A minibinder for a Virgibacillus gamma-glutamylcyclotransferase family protein

The starting design was a 78-residue minibinder that laid its first two helices against a gamma-glutamylcyclotransferase family protein from Virgibacillus. All structures and outcomes here are computed predictions, and experiments might show something different.

Target sequence: MSEKYMVFVYGTLRKEESNNEFLANSRLVAEGAWTAGKLYSTTSYYPVLEKYKYGKVYGELYEVTKDKLEELDVLEGYIGEGKNNLYDRIEQTIFTDKASWLAYLYVMSIKSMEMRLSVIESGDWKRHVP

Starting binder sequence: PSKTKEKAPQILAQRLRNLVPEDLGKPGGKIPEDFSKAQAEEMIFALRVMLEILEQMPSSPEFENLKDQIRELIKRLQ

The two are predicted to dock like this:
Amino acid sequence: MSEKYMVFVYGTLRKEESNNEFLANSRLVAEGAWTAGKLYSTTSYYPVLEKYKYGKVYGELYEVTKDKLEELDVLEGYIGEGKNNLYDRIEQTIFTDKASWLAYLYVMSIKSMEMRLSVIESGDWKRHVP
Amino acid sequence: PSKTKEKAPQILAQRLRNLVPEDLGKPGGKIPEDFSKAQAEEMIFALRVMLEILEQMPSSPEFENLKDQIRELIKRLQ
């Protein structure tokens, strides 16, 4: 049996975004989900999420296998806790209009803080206009 | 052997393809004239993380080739 994990995605892994193919065989649990945080755009037009308790970031919730979670770790540049990660993987509460979930998501690492970032005020990558 | 470790070169190659302009990602590719210093720094950062991921994997000709490609890209962006 493959162990199942919940993953919140807010950028290029979202439905109809450039990397959604990595989730093609994963179950979409919620299309309208959100969590606490601040959303930014990089100069290369992809999003990063800062862990932040007062903001709101919109996204989607997927159920993935352990193997798929490991693939997402590679894609997002998460090597491990305390490592030089591109994004860190954390767990936090994800909300929908019907329920809440504890799920993984990929957030800004200390290394990404050196990047030039622009705030996405809406908290929603799909509402972002370059 | 782990299925993810066997797939890592392909996953990172896809990330590289999605991250860099097509011409820049090729051996001998040229840097676009309007490529900003900030874009270069951002790309170098991501490439260095990708190198660190690959350095933690068991060595193989496929991994070594990918690391060499990434090192060449970093050199060209500097």
């Amino acid at each position: 049996m493959s162990e199942k994990y919940m993953v919140f995605v807010y950028g290029t892994l979202r439905k109809e975004e450039s990397n959604n193919e990595f989730l093609a065989n994963s179950r979409l649990v919620a299309e309208g989900a959100w969590t606490a945080g601040k959303l930014y755009s990089t100069t290369s037009y992809y999003p990063v999420l800062e862990k932040y308790k007062y903001g709101k970031v919109y996204g989607e919730l997927y159920e993935v296998t352990k193997d798929k979670l490991e693939e997402l770790d590679v894609l997002e540049g998460y090597i491990g806790e305390g490592k030089n990660n591109l994004y860190d993987r954390i767990e936090q509460t994800i909300f929908t209009d019907k329920a809440s979930w504890l799920a993984y998501l990929y957030v800004m690492s200390i290394k990404s803080m050196e990047m030039r970032l622009s705030v996405i005020e809406s908290g929603d990558w799909k509402r972002h206009v370059p | 052997p782990s299925k993810t470790k066997e797939k890592a070169p392909q996953i990172l190659a896809q990330r590289l393809r999605n991250l860099v302009p097509e011409d820049l990602g090729k051996p001998g590719g040229k840097i676009p004239e309007d490529f900003s210093k900030a874009q270069a720094e951002e790309m170098i950062f991501a490439l260095r993380v990708m190198l660190e991921i690959l350095e933690q994997m068991p060595s193989s000709p496929e991994f070594e080739n990918l690391k060499d490609q990434i090192r060449e890209l970093i050199k060209r962006l500097q």

On the binder's first helix, Ile11 rested against target Phe22, Glu71, Val74 and Leu75, flanked by polar contacts. On its second, Phe45, Val49 and Ile53 covered target loop residues, including Gly77, Ile79 and Leu86. Each round mutated the best design so far, called the template.

Round 1 introduced Q14Y, E42Q and F63H. Binder Gln14 had hydrogen-bonded to target Glu21 and touched Phe22, while binder Glu42 had bonded to target Thr42, Thr43 and Ser44 and touched Met115. Phe63, on the binder's third helix, had no steady contact. The variant ranked better and became the template. Its Tyr14 bonded to target Asn19 and lay against Leu75, and its Gln42 kept only target Met115. Added ring packing may have outweighed the lost hydrogen bonds, though no mutation was isolated.

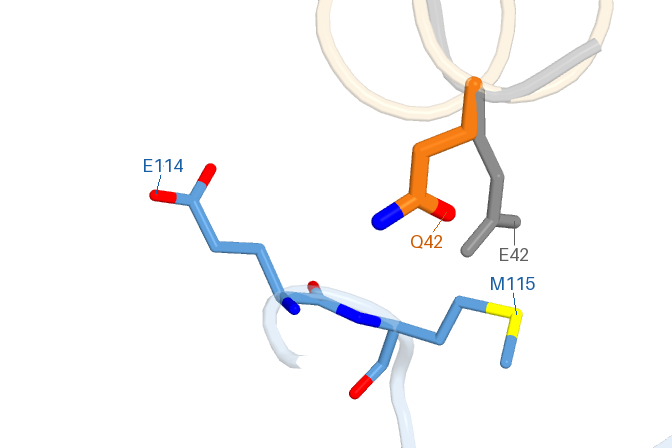
E42Q near target Glu114 and Met115, with the old side chain gray, the new one orange and target residues blue. Each close-up shows one of several predicted models, with close polar atoms joined by dashes; the text counts only contacts that most of the models share.

Round 2 paired T4S with F45E. Binder Thr4 had hydrogen-bonded to target Glu70 and the Asp67 backbone, and binder Phe45 had leaned on target Asn85, Leu86 and Lys111. The pair was predicted to be harmful and was dropped. No reliable pose emerged, but a carboxylate would plausibly cover a leucine less well than an aromatic ring.

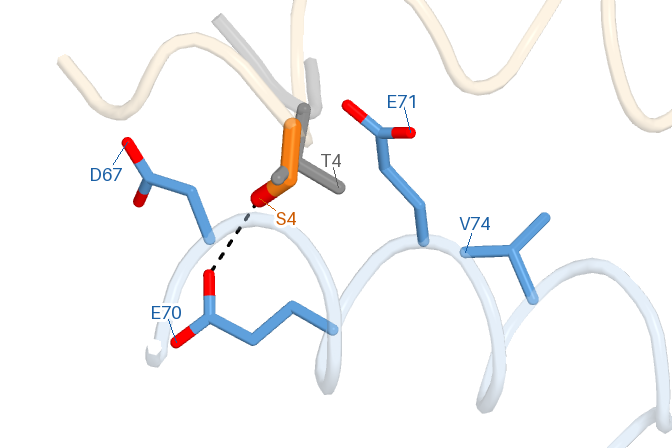
T4S beside target Asp67, Glu70, Glu71 and Val74.

In round 3, F45Q replaced the same ring, and A46L enlarged a neighbor that had only grazed target Leu86. The calculation disfavored the variant and left its placement uncertain. Lost nonpolar surface or crowding by the new leucine could have been responsible.

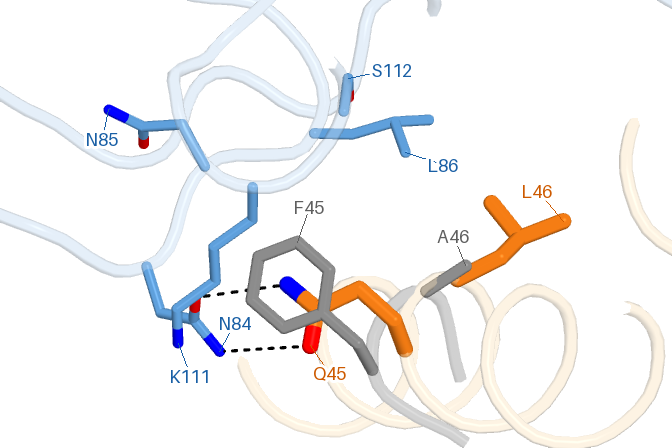
F45Q and A46L near target Asn85, Leu86 and Lys111.

Round 4 combined K7H, R15Y and V49I. Binder Lys7 had formed a salt bridge with target Glu71, binder Arg15 had bonded to the backbone of target Leu75, and binder Val49 had nestled among target Gly77, Ile79 and Leu86. The result was a large predicted loss, without a dependable pose. Histidine, short and mostly neutral, was probably a poor partner for glutamate, and the other replacements may have fitted badly.

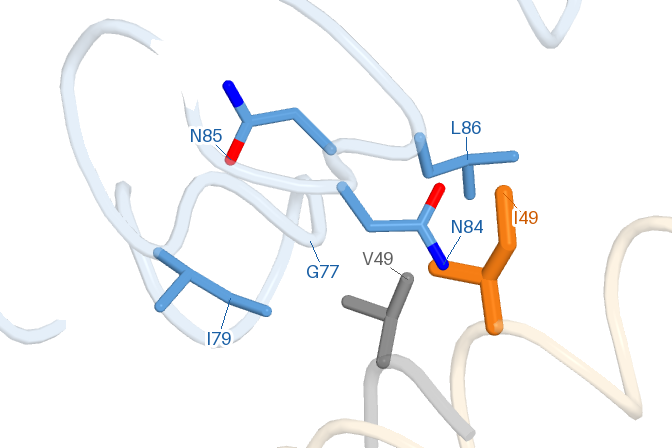
V49I among target Gly77, Ile79 and Leu86.

Round 5 made N18Q and L19Q at first-helix positions that lacked steady target contacts. This design was expected to be a stronger binder and was carried forward. Its Gln18 hydrogen-bonded to target Asn19, and its Gln19 brushed target Tyr46. An extra methylene at position 18 may have brought the amide within easier reach of its partner.

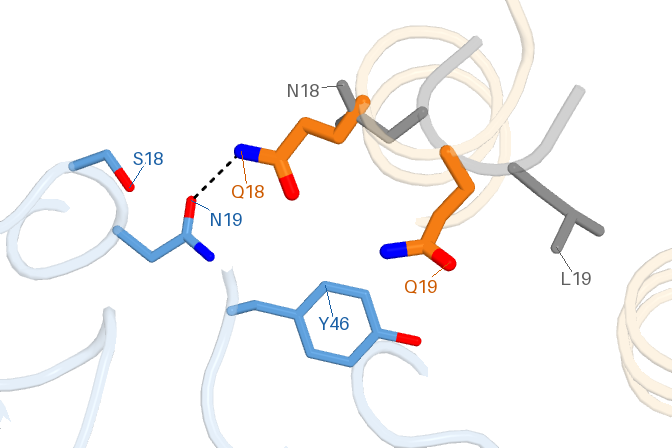
N18Q and L19Q near target Ser18, Asn19 and Tyr46.

Round 6 tried T4S, Y14F and R15E. All three old residues had made hydrogen bonds: Thr4 to target Asp67 and Glu70, Tyr14 to target Asn19, and Arg15 to the target's Leu75 backbone. The variant ranked far worse and could not be placed with confidence. Phenylalanine lacks tyrosine's hydroxyl and glutamate cannot donate to a backbone carbonyl, so lost hydrogen bonds were a plausible cause.

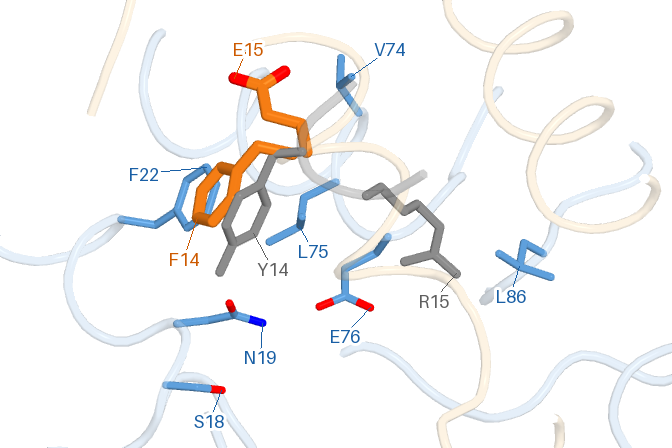
Y14F and R15E overlaid on the template's pose, near target Asn19, Phe22 and Leu75.

Round 7 brought Q18D, Q42S and V49G. Binder Gln18 had bonded to target Asn19, binder Gln42 had touched target Met115, and binder Val49 had met target Gly77, Ile79 and Leu86. The calculation strongly disfavored the set. No clear pose was found, but every side chain had been shortened, probably sacrificing contact, and glycine may also have loosened the second helix.

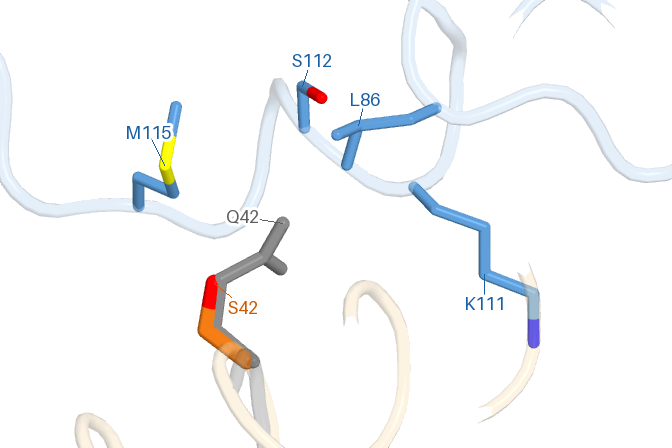
Q42S overlaid on the template's pose, near target Ser112 and Met115.

Round 8 made two conservative mutations, V49I and E52D, where the binder's valine had sat against target Gly77, Ile79 and Leu86 and its glutamate against Ile79. The outcome was a predicted loss. Binder Ile49 retained only target Leu86, and binder Asp52 scarcely reached target Asn84. Binder Phe45 traded target Asn84 and Asn85 for Ser112, and binder Tyr14 left target Leu75. Small changes of shape had apparently shifted the seating of both helices.

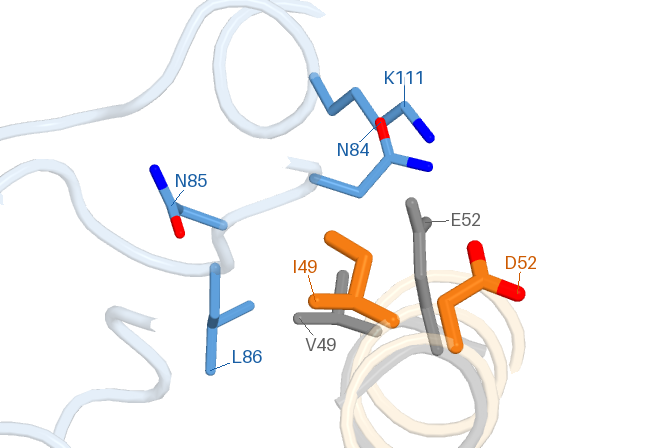
V49I and E52D near target Asn84, Asn85 and Leu86.

Round 9 introduced K7A, I11R and F45W. Binder Lys7 had paired with target Glu71, binder Ile11 had covered target Phe22, Val74 and Leu75, and binder Phe45 had lain along target Asn84 to Leu86 and Lys111. The variant was expected to be a much weaker binder. Its pose was unresolved, but placing a charge on a nonpolar patch, removing a salt bridge and enlarging the ring could each have contributed.

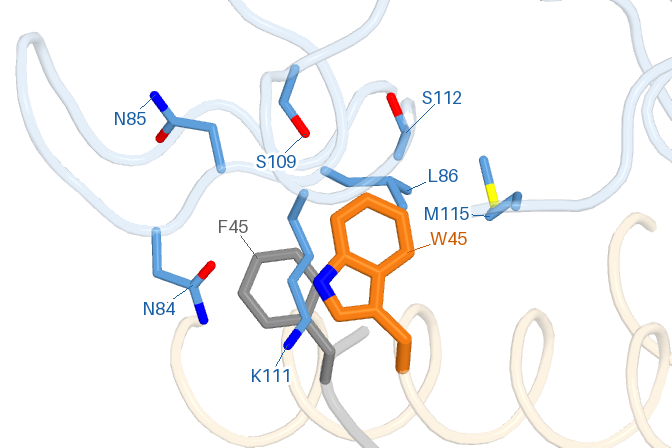
F45W near target Asn84, Leu86, Lys111 and Met115.

In round 10, Y14H and Q18V replaced two binder residues that had both hydrogen-bonded to target Asn19. The pair was predicted to be harmless but no real improvement, so the template stayed. Binder His14 kept that bond and touched target Phe22, though not Leu75, while binder Val18 made no steady contact. One hydrogen bond to target Asn19 seemed sufficient.

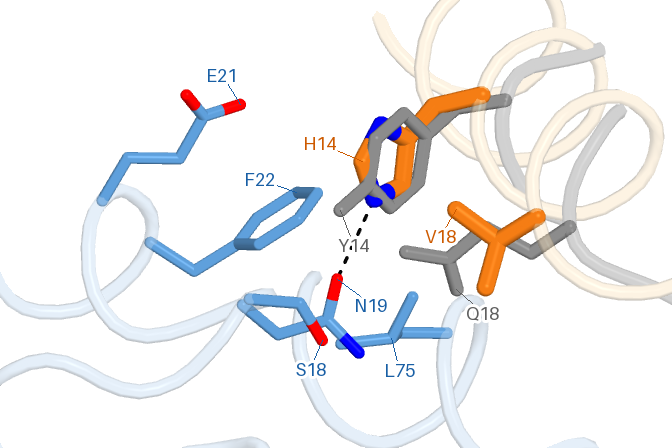
Y14H and Q18V near target Asn19, Phe22 and Leu75.

Round 11 combined K5E, Y14Q and D23E. Of the old binder residues, only Tyr14 had steadily touched the target, at Asn19, Phe22 and Leu75. A large predicted gain made this the new template. The restored Gln14 bonded to both target Asn19 and Glu21 while touching Phe22, and binder Gln19 settled against target Tyr46. Binder Glu5 and Glu23 made no steady contacts, and some contacts near the binder's N-terminus disappeared. An amide that both donates and accepts hydrogen bonds may have suited this polar edge, but the contacts did not explain so large a gain.

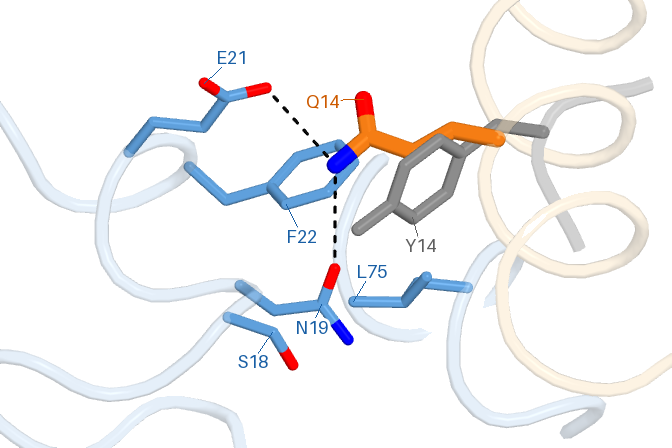
Y14Q beside target Asn19, Glu21 and Phe22.

Round 12 tested K7A, F45L and V49P. Binder Lys7 had bridged to target Glu71, while binder Phe45 and Val49 had shared target Leu86 and reached Lys111 and the Gly77 loop, respectively. The design ranked far worse. Its Ala7 had no steady partner, its Leu45 touched target Glu114 instead, and its Pro49 kept only target Leu86. The lost salt bridge and packing probably mattered, and proline may have distorted the helix.

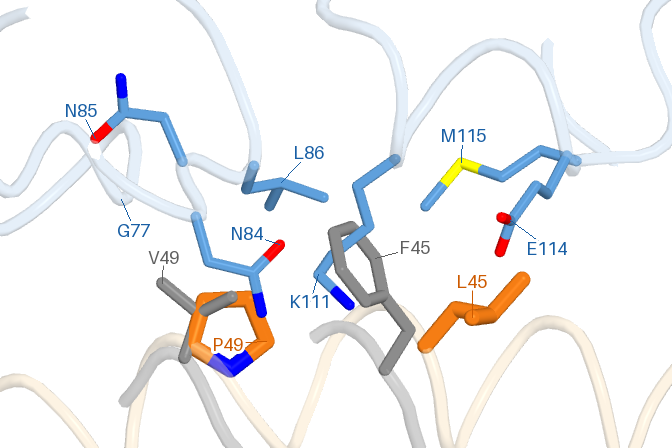
V49P and F45L near target Gly77, Leu86, Lys111 and Glu114.

Round 13 paired T4S with V49A. Binder Thr4 had bonded to target Glu70, and binder Val49 had spanned target Gly77, Ile79 and Leu86. These mutations were predicted to be very harmful. Binder Ser4 still touched target Glu70 and Glu71 but lost the hydrogen bond, and binder Ala49 reached only target Leu86. A new salt bridge from binder Lys3 to target Asp67 apparently could not compensate.

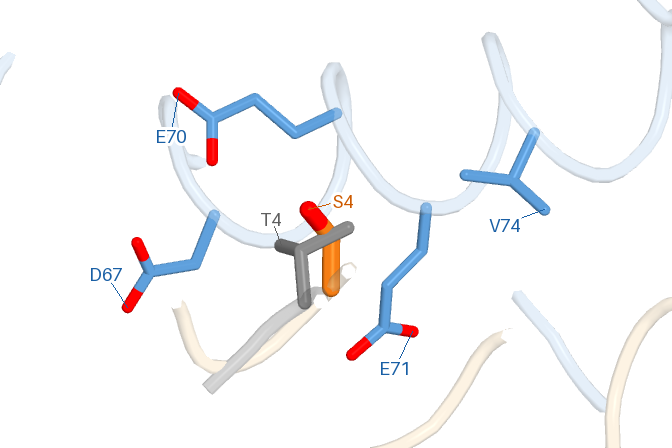
T4S near target Asp67, Glu70 and Glu71.

Round 14 made K7R and Q42M. Binder Lys7 had paired with target Glu71, and binder Gln42 had bonded to target Tyr46 and touched Met115. The variant ranked about level with the template and was not adopted. Its Arg7 preserved the salt bridge but approached the like charge of target Lys68, its Met42 lay against target Ser112 and Met115, and contacts with target Tyr46 were lost. Gains and costs may have cancelled.

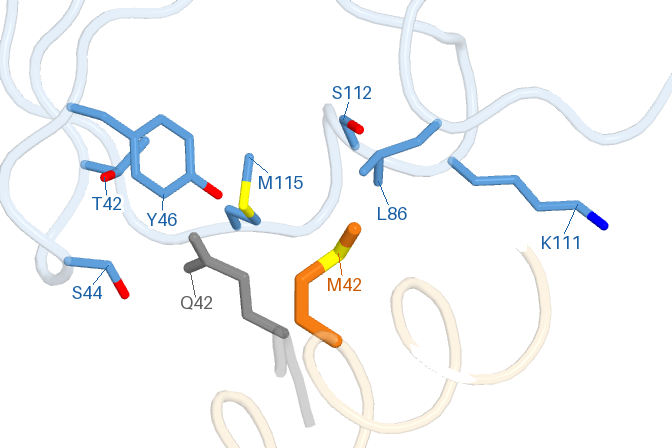
Q42M near target Tyr46, Ser112 and Met115.

Round 15 brought R15N, F45Q and E52W. Binder Arg15 had bonded to the target's Leu75 backbone, binder Phe45 had touched target Leu86 and Lys111, and binder Glu52 had rested on target Ile79. The calculation heavily disfavored the combination and gave no trustworthy pose. Removing the phenyl ring was again a possible cause, as was the bulk of tryptophan.

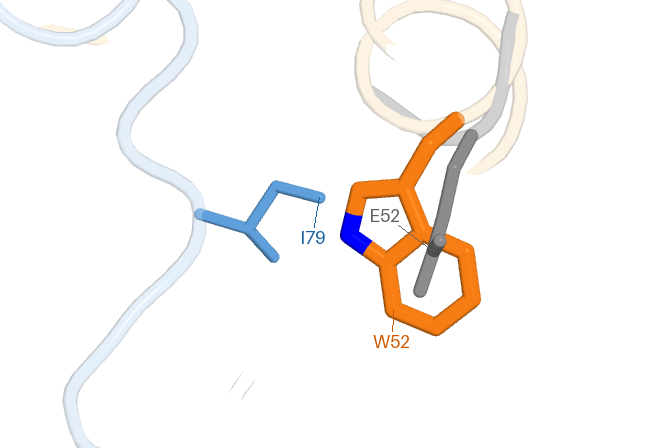
E52W overlaid on the template's pose, beside target Ile79.

In round 16, R15T replaced the same backbone-bonding arginine, and G25L altered a binder loop residue with no steady contact. The pair was predicted to be helpful and entered the template. Binder Thr15 kept the bond to target Leu75, while binder Leu25 found no steady partner. Binder Gln14 lost its bond to target Glu21 but nestled against Asn19 and Leu75, and binder Gln18 took over from Gln19 in packing against target Tyr46. A compact donor may have let the helix sit closer, although an effect of the loop mutation could not be excluded.

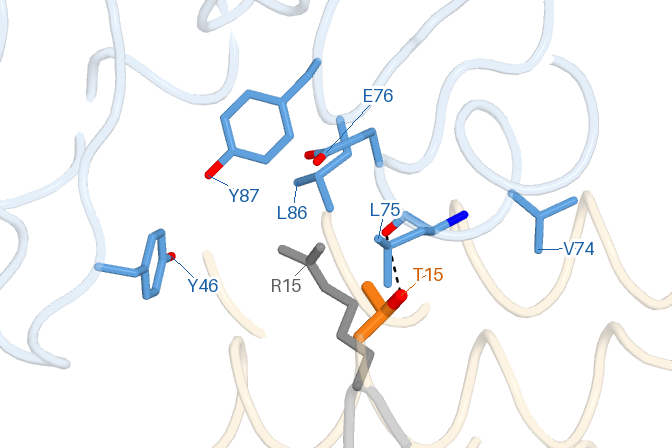
R15T near target Tyr46, Val74, Leu75 and Glu76.

Round 17 introduced L12Y, Q42N and E52M, at binder positions that had touched target Val74, Met115 and Ile79, respectively. A large predicted loss followed, with no reliable pose to explain it. Tyrosine may have crowded the target's helix, or asparagine may have fallen short of the methionine.

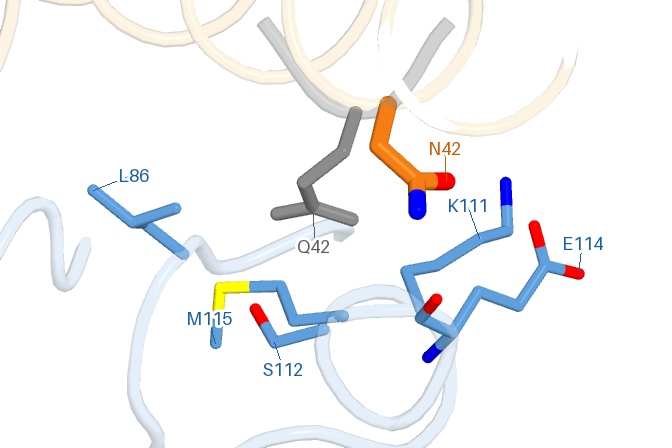
Q42N overlaid on the template's pose, near target Leu86, Ser112 and Met115.

The best design overall came from round 16. It carried K5E, R15T, N18Q, L19Q, D23E, G25L, E42Q and F63H, ranked far better than the start and had a confidently predicted interface.

Final binder sequence: PSKTEEKAPQILAQTLRQQVPEELLKPGGKIPEDFSKAQAEQMIFALRVMLEILEQMPSSPEHENLKDQIRELIKRLQ

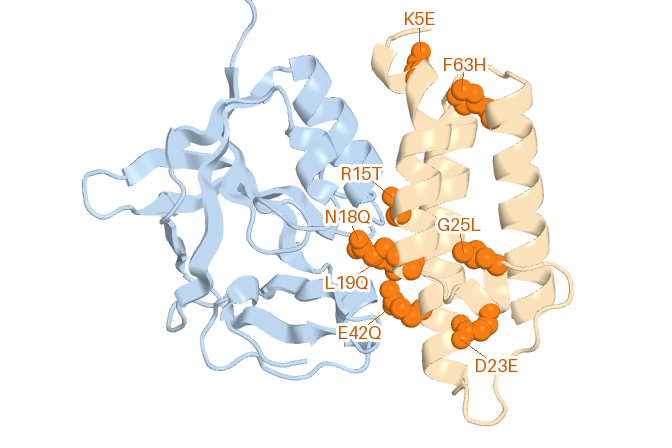
The final complex, with the target pale blue, the binder pale orange and side chains that differ from the start as orange spheres.

The predictions favored a binder that covered two largely nonpolar patches. Binder Ile11 and Leu12 served the patch formed by target Phe22, Val74 and Leu75, while binder Phe45, Ala46, Val49, Glu52 and Ile53 fitted the target loop around Gly77, Ile79 and Leu86. Every variant that replaced binder Phe45 or Val49 ranked lower, always alongside other mutations, suggesting a need for a phenyl ring at the former and a small branched side chain at the latter.

Around this core, the favored binders had threonine at position 4 for target Glu70, a positive charge at 7 for target Glu71, a hydrogen-bonding residue at 14 for target Asn19, and a donor such as threonine at 15 for the target's Leu75 backbone. Glutamines at binder positions 18 and 19 met target Tyr46, and glutamine or methionine at 42 reached target Met115. The predictions argued against charges in the nonpolar core, reshaping binder position 45 or 49, and shortening the side chain at 7 or 42.